Q: Which surface of the type 1 fimbrial protein does this nanobody cover?

The target sequence is: MAKLSIIALATLGLMMANSKIVAADTVNLNITGNVVSAPCIVNGGSGNINVNLGDIQASTLAEAYSASTVVPFDIRLSNCPNGISRVEATFTGTSDPVAGTSFYKSTGTASNVAVALLTASTGTLKGNGTTSIMHVQTDRTASLPMHAKAYSRMGGASAGTIRSVVTLGFTYQ

The starting nanobody is: QLQLVESGGGLVQAGGSMRLSCAASRNFLYIFVGWHRQAPGKQRELVAKIDDGGISYADSVKGRFTISRDNTKNTVYLQMNSLKVEDTAVYYCAALVSPGLEFYWGQGTQVTVSS

The two are predicted to dock like this:
């Protein structure tokens, strides 16, 4: 009679095997996503805007409060989606502690020189944390004409290179 | 166009006083505004300024000269007291304005201190 009790236990084990199949063979599939408007294309989509200040004579930056001539450049938006009419550009970079918060520090080899970015229309300085409004035209483009200058708060700029990196952030409205 | 026009210069006796005015054609935000002078045969030198660091003076004029600004009149002043013959020069108003980061000079006003 002990063999019949063993057979009953074997049938119960088969029922437990069916339960294992359900629990052991599942995975979680996480599906996420957003529906968003595509942003405008900035300066043809290169991701960088290069501005070359050119060669500046040391005599131009010899006096305190001296600045170089203007170098013009544009911030351009294209293919702006319908429904976007206003774009806020935010300027972010390292301020020059000598020249002040309206001016960007140069990491080049020239001493006593900082970089200024200005709007071409009003000549407004665009230092770290400043913004400009761009209006999207009927052709789905926007433009912000800019000026770049070297600036020497102390004067006596040394020979060398000028380098500054300014990050543009865009908020679409 | 910003135009700077100096006035108030002329002849004064040593120990006397004189006030120079610099009228601006527009009300700009200044990064720098100040007075320079150029004596005969000498280089132009900064005399007094107002900038982001406040007011400062050349050592030769400290305690005798005072720079001030009236923004309601777009005018910068240089009050010159205890004048010396060595203060004889053409005095120039100068400004670096925030819009455009452009430096402007006035045409100058003659100050002559007689002994």
């Amino acid at each position: 009679m002990a063999k019949l009790s063993i057979i009953a236990l074997a049938t119960l084990g088969l029922m437990m095997a069916n339960s294992k199949i359900v629990a052991a063979d599942t995975v979680n599939l996480n599906i996420t996503g957003n529906v968003v408007s595509a942003p405008c294309i900035v300066n043809g989509g290169s991701g960088n805007i290069n501005v070359n200040l050119g060669d500046i004579q040391a005599s131009t930056l010899a006096e305190a409060y001296s600045a170089s001539t203007v170098v013009p450049f544009d911030i351009r938006l294209s293919n702006c989606p319908n429904g976007i009419s206003r774009v806020e550009a935010t300027f972010t970079g390292t301020s020059d502690p000598v020249a002040g918060t309206s001016f960007y520090k140069s990491t080049g080899t020239a001493s006593n020189v900082a970089v200024a970015l200005l709007t071409a229309s009003t000549g407004t300085l665009k230092g770290n944390g400043t913004t400009s409004i761009m209006h999207v035209q009927t052709d789905r483009t926007a433009s912000l004409p800019m000026h770049a200058k070297a600036y020497s708060r102390m004067g006596g700029a040394s020979a060398g290179t000028i380098r500054s990196v300014v990050t543009l952030g865009f908020t679409y409205q | 166009q910003l135009q700077l026009v100096e006035s108030g210069g002329g002849l004064v006796q040593a120990g006397g006083s004189m006030r120079l005015s610099c009228a601006a054609s527009r009300n700009f935000l200044y990064i720098f505004v100040g007075w320079h002078r150029q004596a005969p045969g000498k280089q132009r030198e900064l005399v007094a300024k107002i900038d982001d660091g406040g007011i400062s003076y050349a050592d030769s004029v400290k305690g005798r000269f005072t720079i001030s600004r009236d923004n309601t009149k777009n005018t910068v002043y240089l009050q010159m007291n205890s004048l010396k013959v060595e203060d004889t020069a053409v005095y120039y108003c100068a400004a670096l304005v925030s819009p455009g980061l452009e430096f402007y000079w006035g045409q100058g006003t003659q100050v002559t201190v007689s002994s």

A: It covers a patch of strands and loops. The target's strands supply Tyr65, Ala67, Lys149 and Tyr151, and its loops supply Phe103, Gly123 and Arg153. The binder's CDR3 lies across the patch, while CDR1 meets Tyr65 and CDR2 meets Tyr65 and Arg153. Every structure, gain, loss and tie described here is computed rather than measured.

Q: What does I31L do in CDR1?

A: The binder's Ile31 only grazes target Phe103, Leu125 and Tyr151. With leucine, predicted affinity rises, and this mutant becomes the current lead. Leu31 rests against target Phe103, probably because moving the branch one carbon outward fits the ring better.

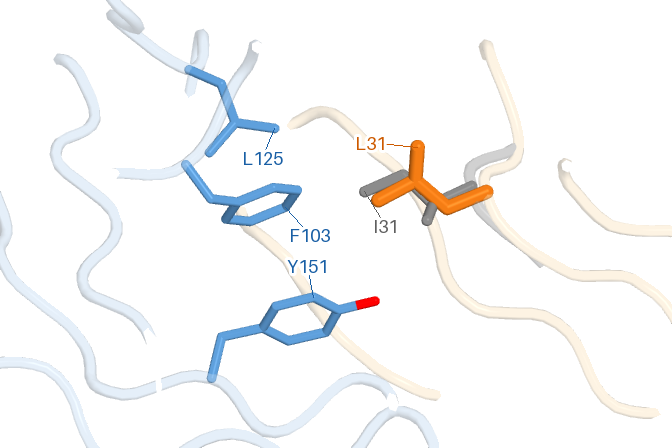
I31L is shown near target Phe103, Leu125 and Tyr151, with the old side chain gray, the new one orange and target residues blue. Dashes in these pictures mark polar contacts in a single prediction; the text follows the consensus of the predictions, so the two can differ.

Q: How about adding Y30F, F32M, S98E and G100E?

A: In CDR1, Tyr30 has no lasting contact and Phe32 lies against target Tyr65. In CDR3, Ser98 brushes target Leu118, Gly123 and Leu125, and the Gly100 backbone hydrogen-bonds to target Gly123 and Lys149. The mutant ranks far lower. It has no reliably predicted placement, so contacts cannot explain the loss.

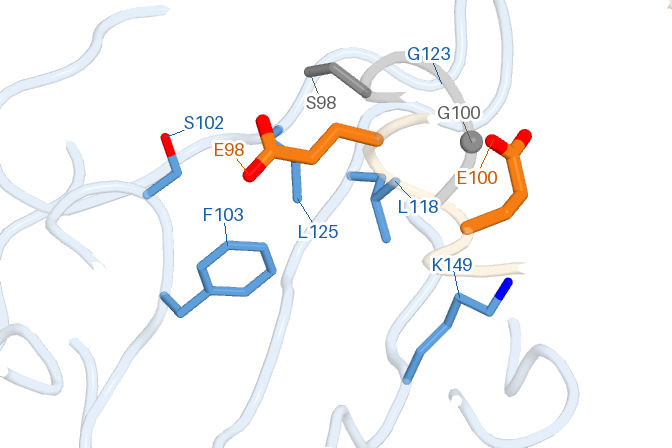
S98E and G100E are overlaid on the lead's pose near target Phe103, Gly123, Leu125 and Lys149.

Q: And L96S alone?

A: Leu96 in CDR3 sits against target Tyr65 and Tyr151. The serine mutant is predicted to bind more weakly. Ser96 holds no steady contact and the binder docks differently, suggesting that leucine's nonpolar bulk helps seat the loop on those rings.

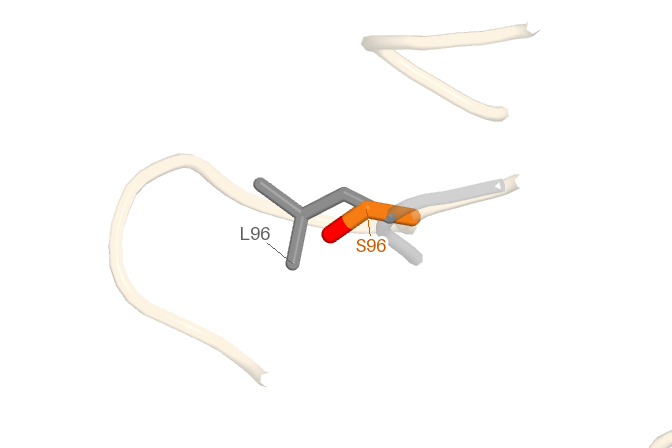
L96S is shown with the old binder laid onto the new pose and no target residue near enough to draw.

Q: What does S98E do by itself?

A: Binder Ser98 skims target Leu118, Gly123 and Leu125. Predicted affinity is about unchanged, and the current lead keeps serine. Glu98 leans on target Leu125, presumably through its methylene groups, with no evident benefit.

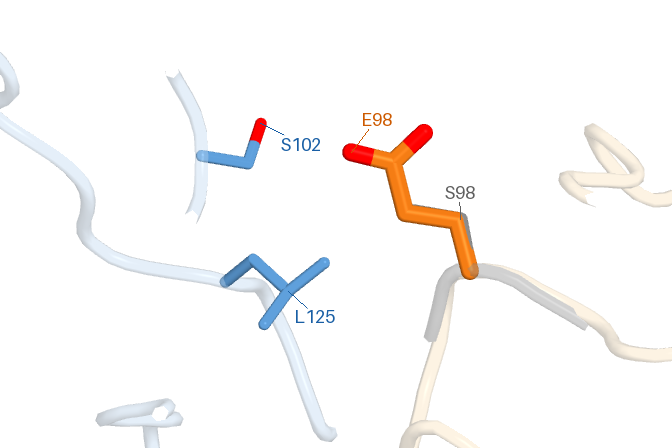
S98E is shown beside target Ser102 and Leu125.

Q: What about G53E with P99S?

A: Gly53 in CDR2 has no stable contact, and Pro99 in CDR3 just reaches target Thr122 and Gly123. This mutant is predicted to bind more tightly, and both substitutions join I31L in the current lead. Glu53 forms a salt bridge with target Arg153, and Ser99 hydrogen-bonds to the target's Thr122 backbone, although binder Asp51 stops packing against Tyr65. Either the added charge pairing or the new hydroxyl could account for the gain.

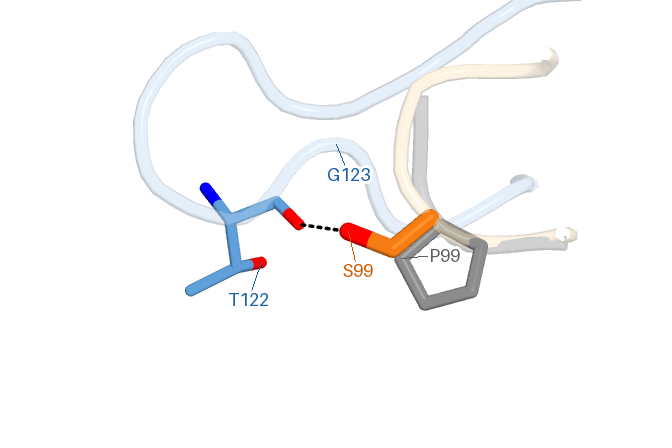
P99S is shown beside target Thr122 and Gly123.

Q: How do F32N, D52L, L96I and S99N fare together?

A: Binder Phe32 and Leu96 both contact target Tyr65, with Leu96 also on Tyr151. Asp52 in CDR2 pairs with target Arg153, and Ser99 bonds to target Thr122. Predicted affinity falls sharply, and no dependable complex emerges. Losing a ring and a salt bridge together is a plausible cause, but neither is isolated.

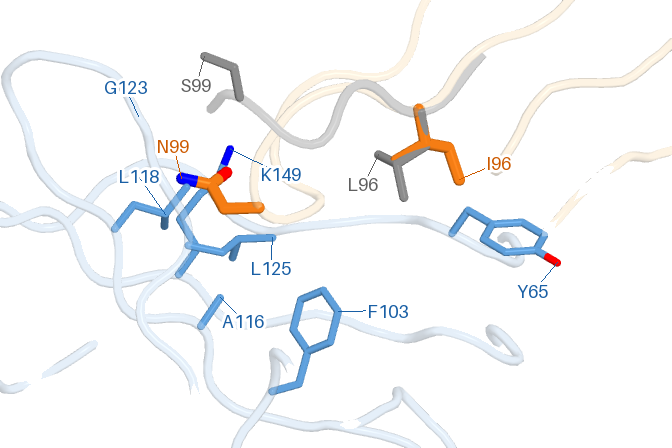
S99N and L96I are overlaid on the lead's pose near target Tyr65, Phe103, Gly123 and Lys149.

Q: And D51Y, D52E, S98N and G100A?

A: Both CDR2 aspartates form salt bridges with target Arg153, and Asp51 also hydrogen-bonds to target Tyr65. Binder Ser98 makes only glancing contact, while Gly100 bonds through its backbone. By the model, this mutant is far less likely to bind. Its placement is uncertain, so it is only a guess that tyrosine is too bulky, or lacks a needed charge, at position 51.

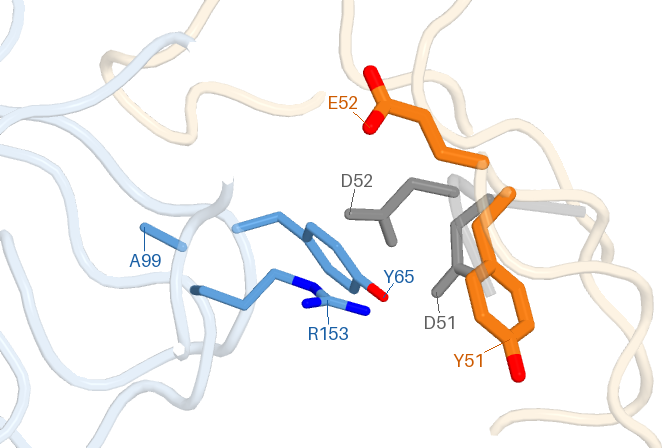
D52E and D51Y are overlaid on the lead's pose near target Tyr65, Ala99 and Arg153.

Q: What happens with just G100E?

A: Binder Gly100 uses its backbone to hold target Gly123 and Lys149. The mutant ranks lower. Glu100 keeps those bonds, packs against target Gly123 and His147, and hydrogen-bonds to that histidine. However, neighboring binder Leu101 gains contact with target Leu125 while losing its packing and backbone bond to Lys149. That disturbance may outweigh what the glutamate adds.

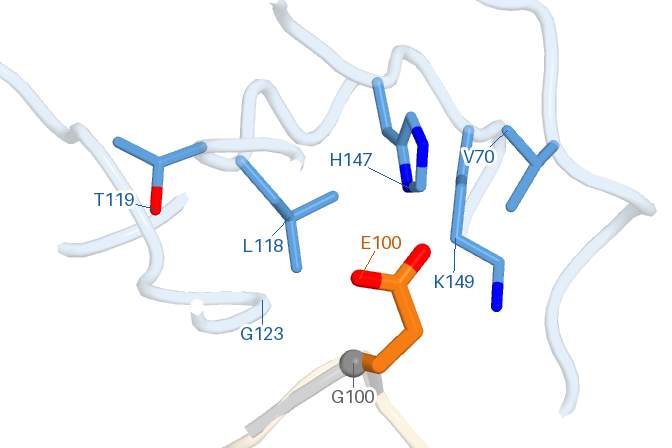
G100E is shown among target Leu118, Gly123, His147 and Lys149.

Q: What about F32S with S99D?

A: Binder Phe32 presses on target Tyr65, and Ser99 bonds to the target's Thr122 backbone. The mutant is predicted to bind much more weakly, with no trustworthy docking arrangement. Loss of the ring is a reasonable suspect, though the new charge could also matter.

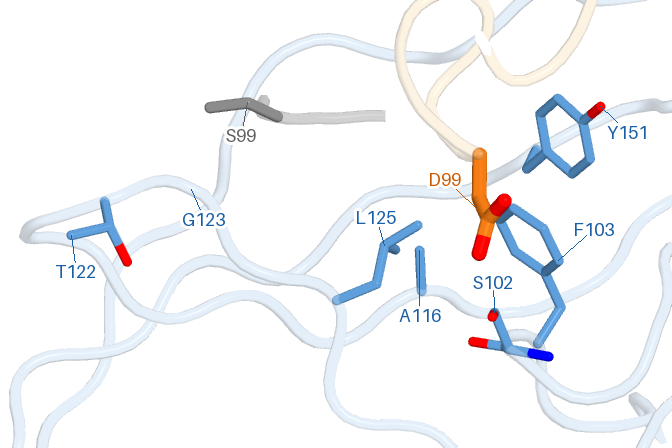
S99D is overlaid on the lead's pose near target Thr122, Gly123 and Leu125.

Q: How does K49F with S99Y turn out?

A: Lys49 in CDR2 hydrogen-bonds to target Tyr65 but lies near the similarly charged Arg153, while binder Ser99 holds target Thr122. Predicted affinity falls. Tyr99 keeps the Thr122 bond and adds packing there, and binder Asp51 again rests on Tyr65, but Phe49 scarcely reaches that ring. The lysine's hydrogen bond may be worth more than relief from charge repulsion.

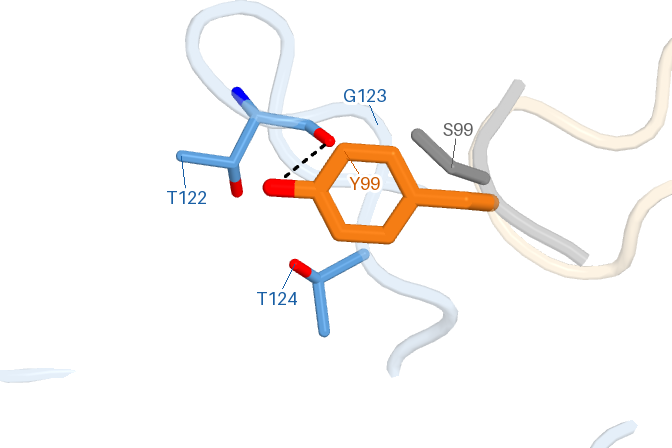
S99Y is shown beside target Thr122, Gly123 and Thr124.

Q: And F28L, F32M, S98E and G100E?

A: Phe28 in CDR1 has no regular partner. Binder Phe32 meets target Tyr65, Ser98 grazes the surface around target Leu125, and Gly100 bonds to target Gly123 and Lys149. This combination ranks far lower. The binder shifts, putting Glu98 against target Tyr65, Phe103 and Tyr151, while Glu100 bonds to target Thr101. Met32 holds nothing steadily, and binder Asp51 and Ser99 lose their hydrogen bonds. The new contacts apparently fail to replace the old.

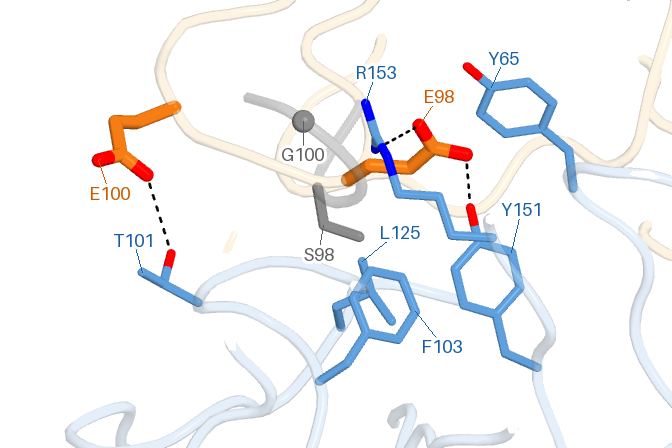
S98E and G100E are shown near target Tyr65, Thr101, Phe103 and Tyr151, with the old binder laid onto the new pose.

Q: What of F32Y, S98N, G100P and F103V?

A: The binder's own Phe103, in CDR3, joins Phe32 against target Tyr65. Ser98 touches the target lightly, and Gly100 supplies backbone bonds. The model makes this mutant much less likely to bind and cannot place it with confidence. Proline removes a backbone hydrogen-bond donor, which might contribute, as might either change beside Tyr65.

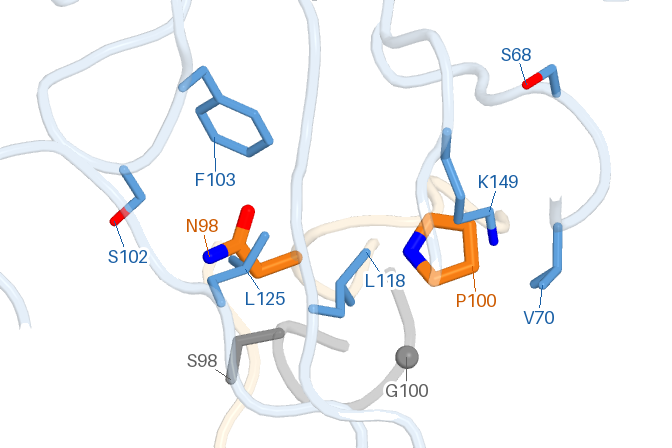
S98N and G100P are overlaid on the lead's pose near target Phe103, Leu118, Leu125 and Lys149.

Q: How about S98P with F103L?

A: Binder Ser98 brushes target Leu118, Gly123 and Leu125, and binder Phe103 lies on target Tyr65. The mutant ranks about level, so the current lead stays. Pro98 and Leu103 keep those contacts, framework Arg44 gains a salt bridge with target Glu63, and binder Lys49 settles against Tyr65. Binder position 103 seems not to require a ring.

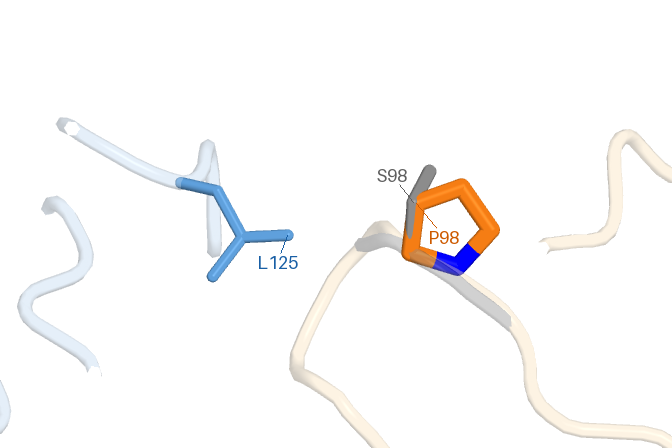
S98P is shown beside target Leu125.

Q: What does F32L do alone?

A: Binder Phe32 sets its ring against target Tyr65. Predicted affinity falls steeply. Leu32 still contacts Tyr65, but binder Leu31 loses its packing on target Phe103, and Leu96 loses target Tyr151. The phenyl ring may therefore organize neighboring contacts in a way that leucine cannot.

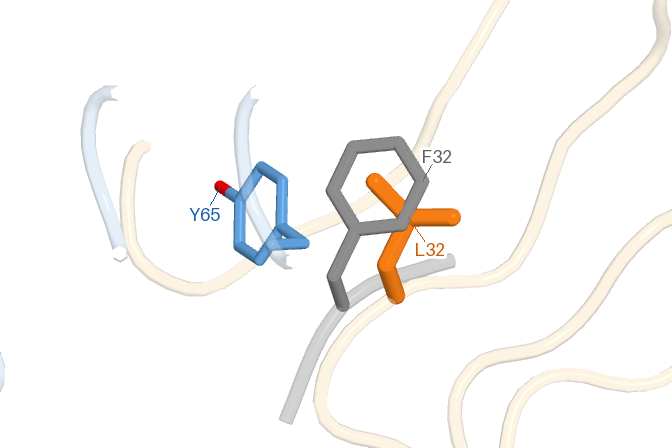
F32L is shown beside target Tyr65.

Q: And K49L, D52Q, S99Q and L101W?

A: Binder Lys49, Asp52 and Ser99 engage target Tyr65, Arg153 and Thr122, respectively. Leu101 in CDR3 nestles among target Ala67, Phe103, Lys149 and Tyr151. The mutant is predicted to bind far more weakly. Trp101 reaches the same residues, but the binder shifts. Its positions 52 and 53 lose their salt bridges, Leu49 hardly meets Tyr65, and Gly100 loses its bond to target Gly123. An oversized side chain and weaker polar anchoring could both be responsible.

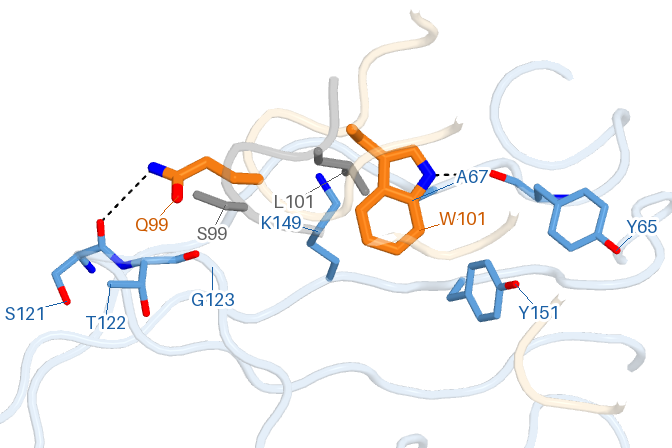
L101W and S99Q are shown near target Tyr65, Ala67, Thr122, Lys149 and Tyr151, with the old binder laid onto the new pose.

Q: What comes of L29T, S98E, G100H and F103K?

A: Leu29 in CDR1 has no persistent contact, and Ser98 only light ones. Binder Gly100 bonds to target Gly123 and Lys149, and binder Phe103 rests on target Tyr65. Predicted affinity rises, making this the current lead.

His100 keeps the backbone bonds, packs against target Thr122 and Gly123, and hydrogen-bonds to the Thr122 backbone. Lys103 still lies along Tyr65 and bonds to the target's Ala64 backbone. Binder Arg44 pairs with target Glu63, while Lys49 and Glu53 gain packing on target Tyr65 and Arg153, respectively. Thr29 and Glu98 make little or no contact, so His100 and Lys103 are the likelier contributors, though neither is tested alone.

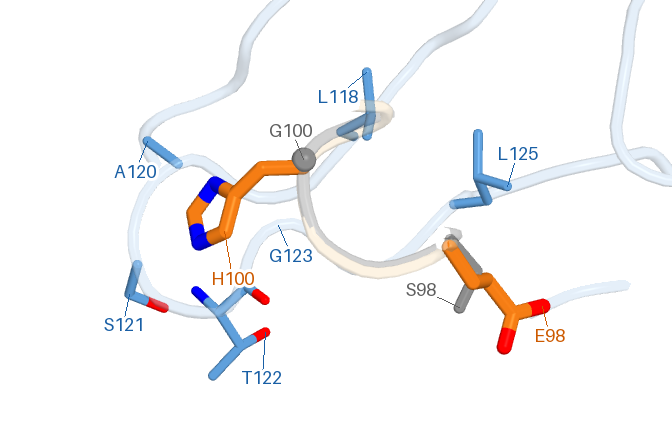
G100H and S98E are shown near target Leu118, Thr122, Gly123 and Leu125.

Q: Which design is best overall?

A: The one carrying L29T, I31L, G53E, S98E, P99S, G100H and F103K. It ranks far higher than the start, and its interface is predicted with confidence.

Its sequence is: QLQLVESGGGLVQAGGSMRLSCAASRNFTYLFVGWHRQAPGKQRELVAKIDDEGISYADSVKGRFTISRDNTKNTVYLQMNSLKVEDTAVYYCAALVESHLEKYWGQGTQVTVSS

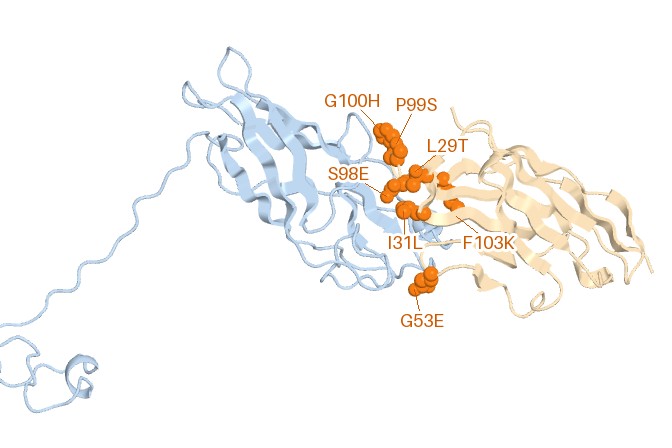
The final complex is shown with the target pale blue, the binder pale orange and side chains that differ from the start as orange spheres.

Q: What does this target want from a binder?

A: The predictions favor close nonpolar packing on the target's aromatic residues: binder Phe32 and Leu96 on Tyr65, Leu31 on Phe103, and Leu101 among Ala67, Phe103, Lys149 and Tyr151. They also favor acidic side chains at binder positions 51 to 53 facing target Arg153, with Lys49 and Asp51 hydrogen-bonding to target Tyr65. Polar side chains that reach the target's backbone suit binder positions 99, 100 and 103, although that evidence comes from combined substitutions. Position 98 is fairly tolerant.

The predictions disfavor leucine at binder position 32, serine at 96 and glutamate at 100, each on its own. Less certainly, they argue against enlarging Leu101 or removing CDR2's charged residues. An added contact seems to help only when the packing around it stays in place.